A minibinder against an actinomycete NIPSNAP domain

The starting design is a helical minibinder of 71 residues that rests its first and third helices against a NIPSNAP domain-containing protein from Actinomycetes. All structures and changes in binding described here come from computation, and none has been measured.

Target sequence: MRTYELRAYTLSSREAFDSYRTVHYPRHPTGFAHHGVGLHGLWTAQDGSLVLYALVSYAEGEDPEKVAERFMRSAEFQADMAGFDPSTIVDVTTTRFKPSAGSPLL

Starting binder: NEEESAKIFEKPKKLVKKVLKKLGIESFGDKKKIRENKKEIKKEAIKEAREKGYSKDEIKLLYFILLFLPR

Predicted complex (target, then binder):
Amino acid sequence: MRTYELRAYTLSSREAFDSYRTVHYPRHPTGFAHHGVGLHGLWTAQDGSLVLYALVSYAEGEDPEKVAERFMRSAEFQADMAGFDPSTIVDVTTTRFKPSAGSPLL
Amino acid sequence: NEEESAKIFEKPKKLVKKVLKKLGIESFGDKKKIRENKKEIKKEAIKEAREKGYSKDEIKLLYFILLFLPR
């Protein structure tokens, strides 16, 4: 079974939030797939806060920290993030899950 | 180039490693302590990088490393 991870990225401004959400994060799926990472959803908060929620998954048996660090160092990640200022991401929180029987995501 | 891309992270990664040790965190492998101290690690790393005269591009790479710390 894959490991699932909900990420909550808090951005420092409306401009950074819109850029990260609409330009940079949507570039990731190709590089994600090359590294065994699945992207299952992107959501915004209903309360209007500057938080982007992303649900990702990692291949069975992979260490998520090692996979994410490998992706960060890749040419794909650098291209995805070209023109984006990472200091505008002021907080990231994560929660990890294993699928439960009957889940549509296994 | 993957080799050149990976090489540009060496300097800021060494800085983060030193900051971890300063805060009593032995290595990048100590995931629990890193998660518990992430804000202080970030604050100290940015402070040290600026004191050492890191370029704007080097600071950017440092922020990427900090973003990808165990969460």

On the binder's third helix, Phe64, Ile65, Leu67 and Phe68 cover a hydrophobic target surface that includes Met72, Phe77, Met81, Ile89 and Val92. Binder Phe9 reaches this surface from the first helix, while binder Lys13 and Lys31 pair with target Glu69 and Glu65. Every substitution is in the binder, and each mutant is compared with the parent sequence, meaning the best design so far.

The first mutant is p.Ile65Tyr, at a third-helix residue that packs against target Met72. It underperforms the starting design badly in silico, and no reliable bound arrangement emerges. The site probably lacks room for a large ring.

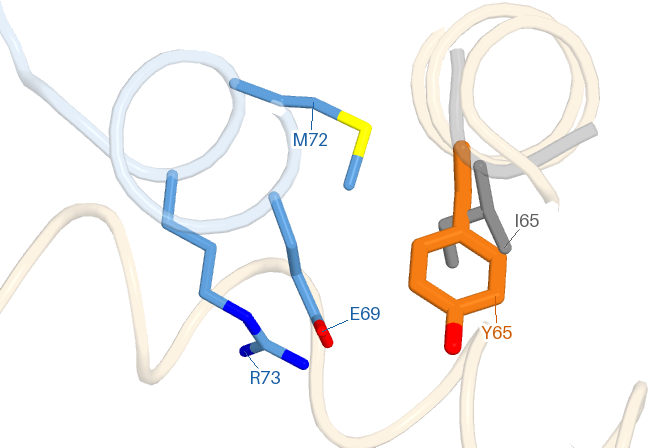
The p.Ile65Tyr site beside target Glu69, Met72 and Arg73, with the old side chain gray, the new one orange and target residues blue. Each close-up shows one of several predicted models, with close polar atoms joined by dashes; a bond that most other predictions lack is treated as absent in the text.

At the binder's C-terminus, p.Arg71Glu reverses a charge near target Arg7. The arginine lies against target Val92 and Thr94 and makes a backbone hydrogen bond to the latter. This mutant underperforms by a wide margin in silico. It cannot be placed confidently on the target, so no contacts explain why removing an apparent repulsion fares so poorly.

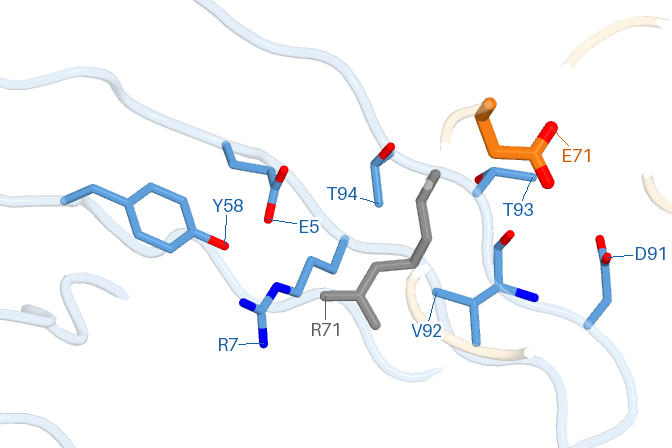
The p.Arg71Glu site with target Arg7, Asp91, Val92 and Thr94.

In p.Leu61Met, the residue replaced is a third-helix leucine that only grazes target Gln78. The mutant strongly outperforms the parent in silico and becomes the new parent sequence. Met61 packs against target Phe77, probably because its longer, unbranched chain can reach the ring. The interface also resettles: binder Glu10 gains a salt bridge to target Arg73, while binder Phe64 and Phe68 give up some packing.

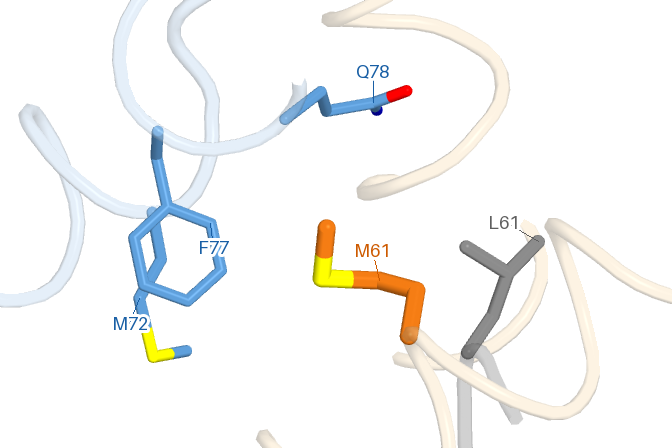
The p.Leu61Met site with target Met72, Phe77 and Gln78.

Near the start of the first helix, p.Glu2Val replaces a glutamate that now rests on target Ala75 and hydrogen bonds to its backbone. In silico, it underperforms severely. Valine makes no lasting contact, suggesting that the glutamate's reach and hydrogen bond help secure this end of the helix.

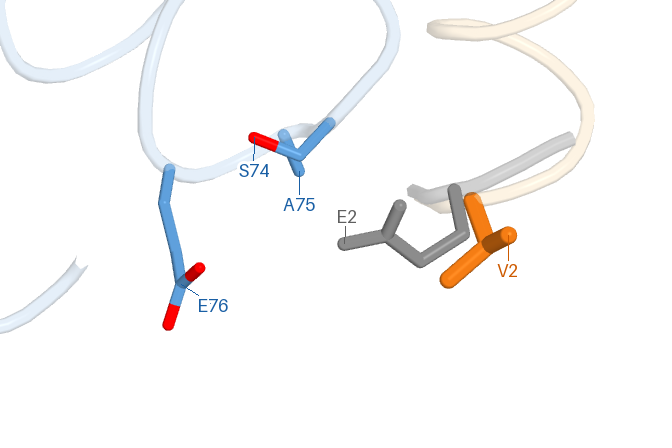
The p.Glu2Val site with target Ser74, Ala75 and Glu76.

Binder Tyr63 leans from the third helix onto target Pro86 and Ser87, and p.Tyr63Met removes its ring. The mutant matches the parent in silico and is not kept. Methionine covers the same residues, so an aromatic side chain seems unnecessary here.

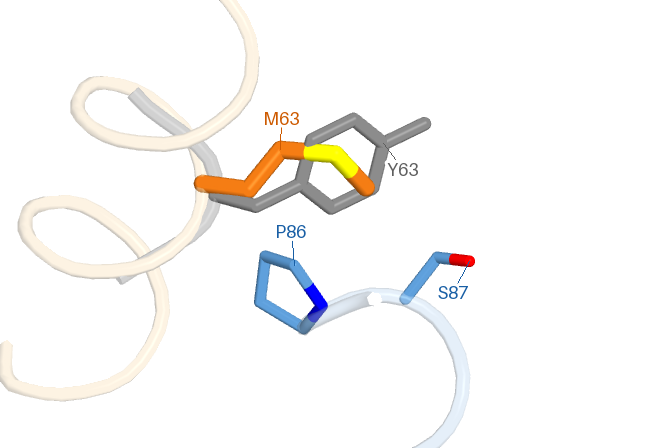
The p.Tyr63Met site with target Pro86 and Ser87.

With p.Phe68Glu, an acid replaces a third-helix ring that touches target Tyr9 and Met72. This mutant outperforms the parent in silico and is carried forward. Glu68 still packs against Met72 and adds a salt bridge to target Arg7. The position apparently borders the hydrophobic patch, where a side chain's stem can pack while its tip meets a charge.

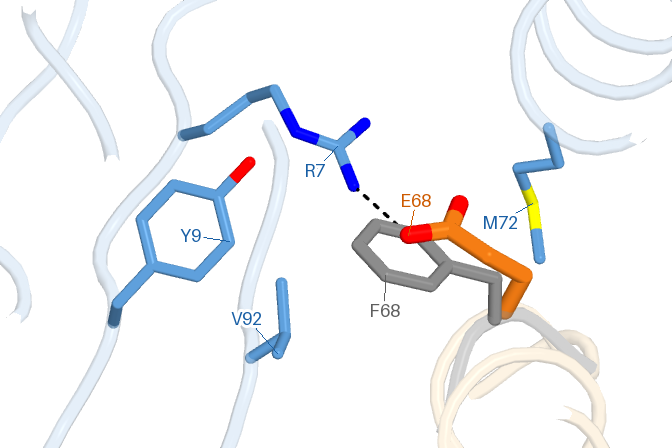
The p.Phe68Glu site with target Arg7, Tyr9, Met72 and Val92.

The next mutant combines p.Phe9Leu and p.Arg71Gln. In the parent, Phe9 spans target Glu69, Met72 and Arg73, while Arg71 now touches target Thr93 and forms a salt bridge with Asp91. The pair underperforms heavily in silico. Leu9 no longer reaches Glu69, and Gln71 trades the salt bridge for a hydrogen bond to target Thr94. Binder Glu2 and Glu10 lose contacts too, so the first helix may have loosened, though neither substitution can be blamed alone.

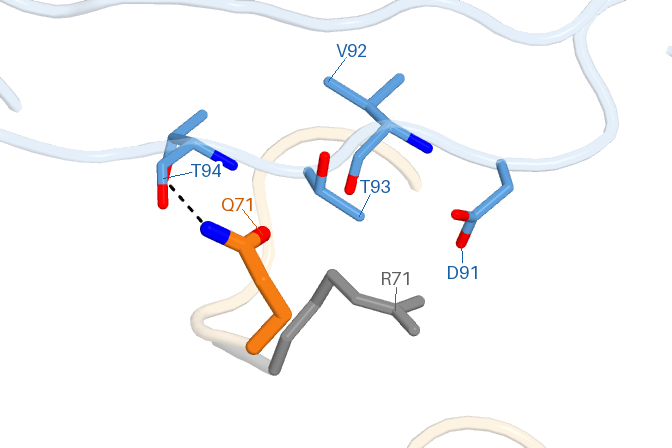
The p.Arg71Gln site with target Asp91, Val92, Thr93 and Thr94.

Another pair joins p.Phe64Tyr, at a ring seated on target Phe77, Met81 and Pro86, with p.Arg71Ser, which removes the partner of target Asp91. Together they outperform the parent sequence in silico, and both are retained. Tyr64 keeps the same neighbors, while Ser71 merely brushes target Val92. The contacts neither explain the gain nor show which substitution supplies it, but the Asp91 salt bridge appears dispensable.

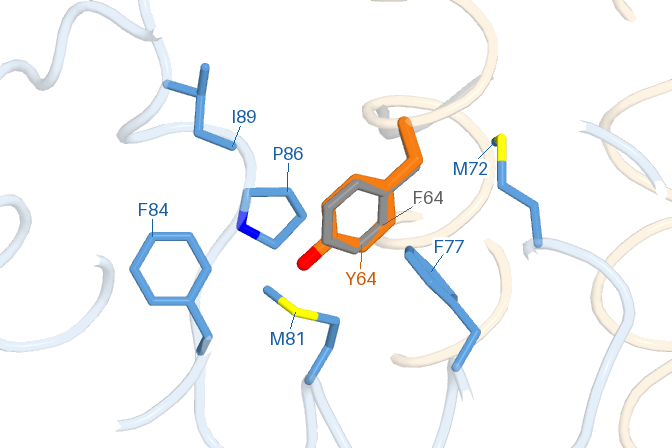
The p.Phe64Tyr site with target Phe77, Met81, Phe84 and Pro86.

On the third helix, p.Lys60Arg replaces a lysine that packs on target Pro86 and hydrogen bonds to the backbone of Phe84 in the adjoining loop. The in silico result is level with the parent, so lysine stays. Arginine preserves these contacts and also bonds to the target Met81 backbone, perhaps gaining little because such exposed bonds compete with water.

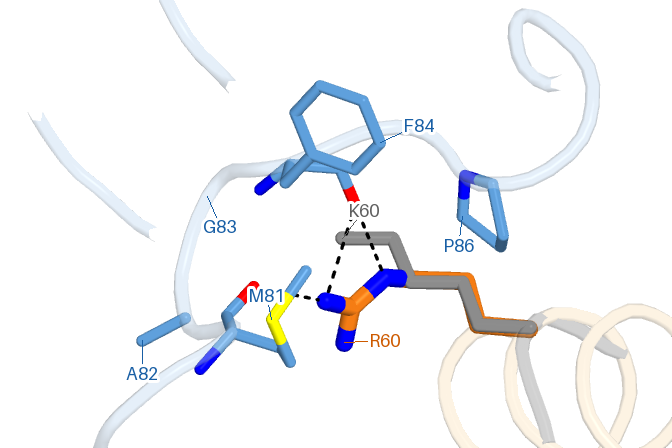
The p.Lys60Arg site with target Met81, Phe84 and Pro86.

The substitution p.Tyr63Glu puts a charge where tyrosine meets target Pro86 and Ser87. It neither outperforms nor underperforms in silico and is set aside. Glu63 keeps the packing and hydrogen bonds to the Ser87 backbone, but approaches the like charge of target Asp85. These effects may cancel, or the position may simply be tolerant, as methionine suggests.

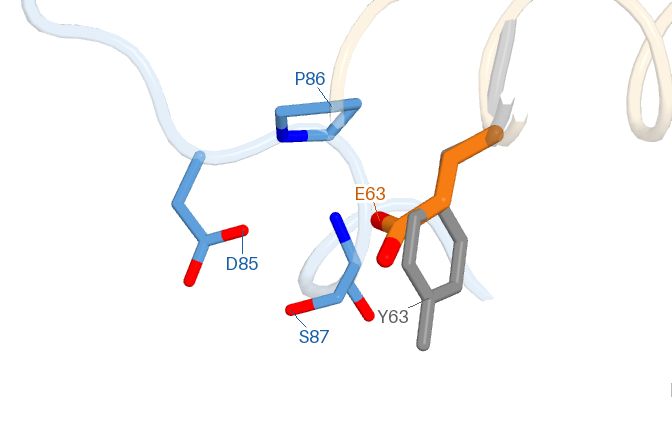
The p.Tyr63Glu site with target Asp85, Pro86 and Ser87.

Next door, p.Tyr64Arg exchanges the ring lying on target Phe77, Met81 and Pro86 for a flexible, charged chain. Here the mutant underperforms in silico. Arginine keeps Phe77 and Pro86 but loses Met81. This hydrophobic site probably suits a ring, whether phenylalanine or tyrosine, better than a charge.

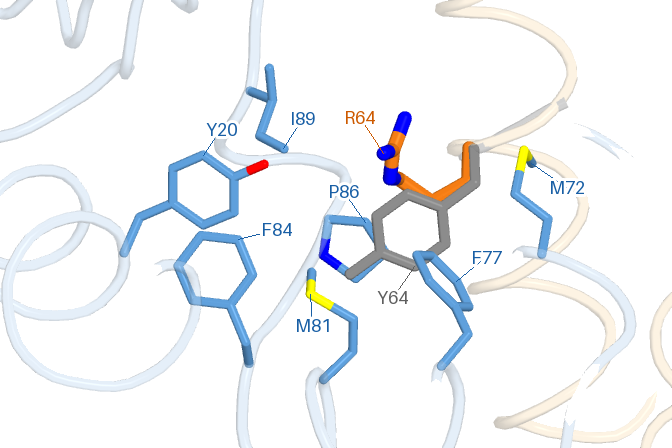
The p.Tyr64Arg site with target Phe77, Met81 and Pro86.

In the second helix, p.Asn37Gln lengthens a residue with no persistent target contact. Performance in silico is essentially unchanged, and the parent stands. Glutamine also stays clear of the target, which probably explains the indifference.

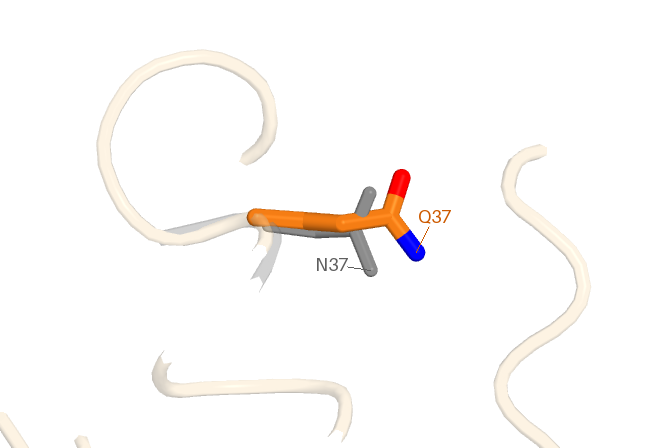
The p.Asn37Gln site, with no target residue near enough to draw.

The reversion p.Met61Leu removes a methionine that by now touches both target Met72 and Phe77. It underperforms sharply in silico. Leucine only skims target Met72 and Gln78 and misses Phe77, supporting the idea that reach matters here.

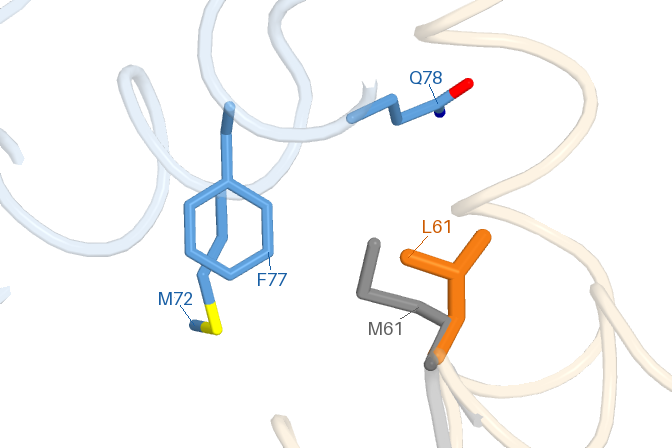
The p.Met61Leu site with target Met72, Phe77 and Gln78.

In p.Ser5Ala, a first-helix serine that sits against target Ala75 loses its hydroxyl. Mutant and parent perform alike in silico, and serine remains. Alanine keeps the contact and adds a backbone hydrogen bond with target Gln78, so either small residue seems to fit.

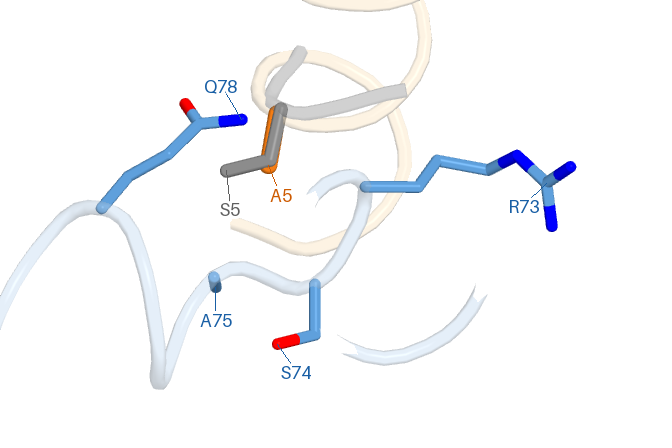
The p.Ser5Ala site with target Arg73, Ser74, Ala75 and Gln78.

A turn further along, p.Phe9Asn puts a small amide in place of the ring covering target Glu69, Met72 and Arg73. The mutant underperforms markedly in silico. Asn9 touches only Arg73, and binder Glu2 and Glu10 lose contacts, as they do in the Leu9 double mutant. The large ring probably seats the whole first helix.

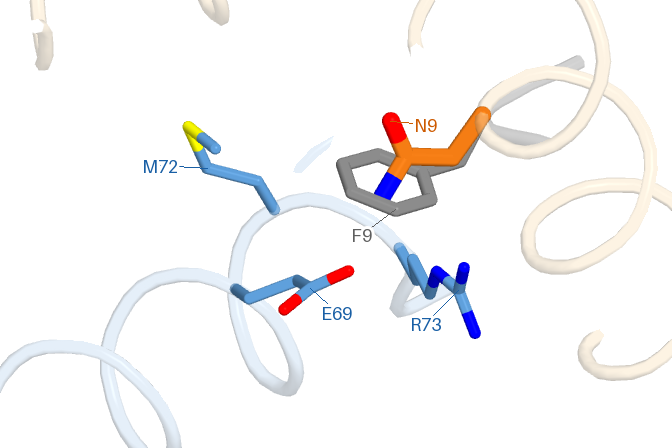
The p.Phe9Asn site with target Glu69, Met72 and Arg73.

With p.Met61Val, a short, branched residue replaces the methionine packed on target Met72 and Phe77. In silico it underperforms by a long way. Valine holds no stable contact with the target. Taken with leucine, this suggests that hydrophobicity is insufficient without the length to reach Phe77.

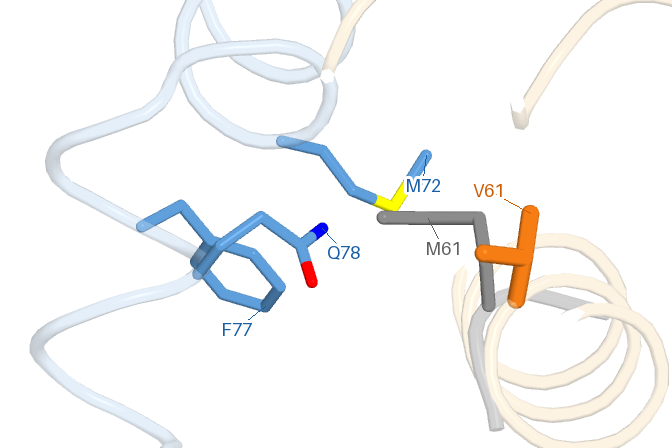
The p.Met61Val site with target Met72, Phe77 and Gln78.

The combination of p.Glu2Ile and p.Glu10Leu removes the first helix's hydrogen bond to the target Ala75 backbone and its salt bridge to target Arg73. This mutant underperforms the parent in silico. Neither new side chain settles on the target, and binder Ser5 leaves Ala75. The loss fits the valine result at position 2, but the share due to position 10 is unknown.

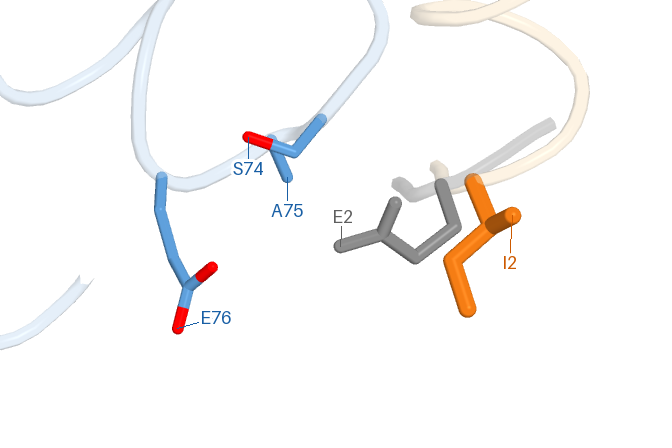
The p.Glu2Ile site with target Ser74, Ala75 and Glu76.

The best design carries p.Leu61Met, p.Phe64Tyr, p.Phe68Glu and p.Arg71Ser. It far outperforms the starting design in silico, and its interface is predicted with confidence.

Final binder: NEEESAKIFEKPKKLVKKVLKKLGIESFGDKKKIRENKKEIKKEAIKEAREKGYSKDEIKMLYYILLELPS

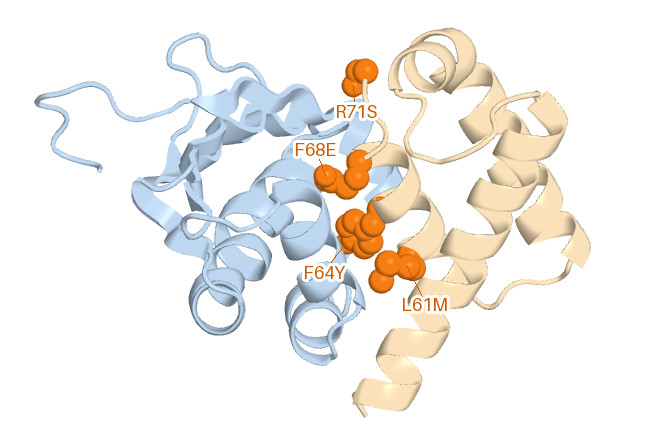
The final complex, with the target pale blue, the binder pale orange and side chains that differ from the start shown as orange spheres.

The predictions favor a binder that covers target Met72, Phe77 and Met81 with well-fitted side chains: a large ring at binder position 9, a long, flexible methionine at 61 and an aromatic residue at 64. Around this core, they favor glutamate at 68 facing target Arg7 and glutamate at 2 reaching the target Ala75 backbone. The modelled interface also retains binder Leu67 on target Ile89 and Val92, and salt bridges from binder Glu10, Lys13 and Lys31 to target Arg73, Glu69 and Glu65, though none of these is tested alone.

Binder positions 5, 37, 60 and 63 tolerate the alternatives tried, and serine is acceptable at 71 alongside Tyr64. The changes to avoid, on these predictions, are shorter, branched residues at 61, a small polar residue at 9, a branched hydrophobic residue at 2, arginine at 64, tyrosine at 65 and glutamate at 71.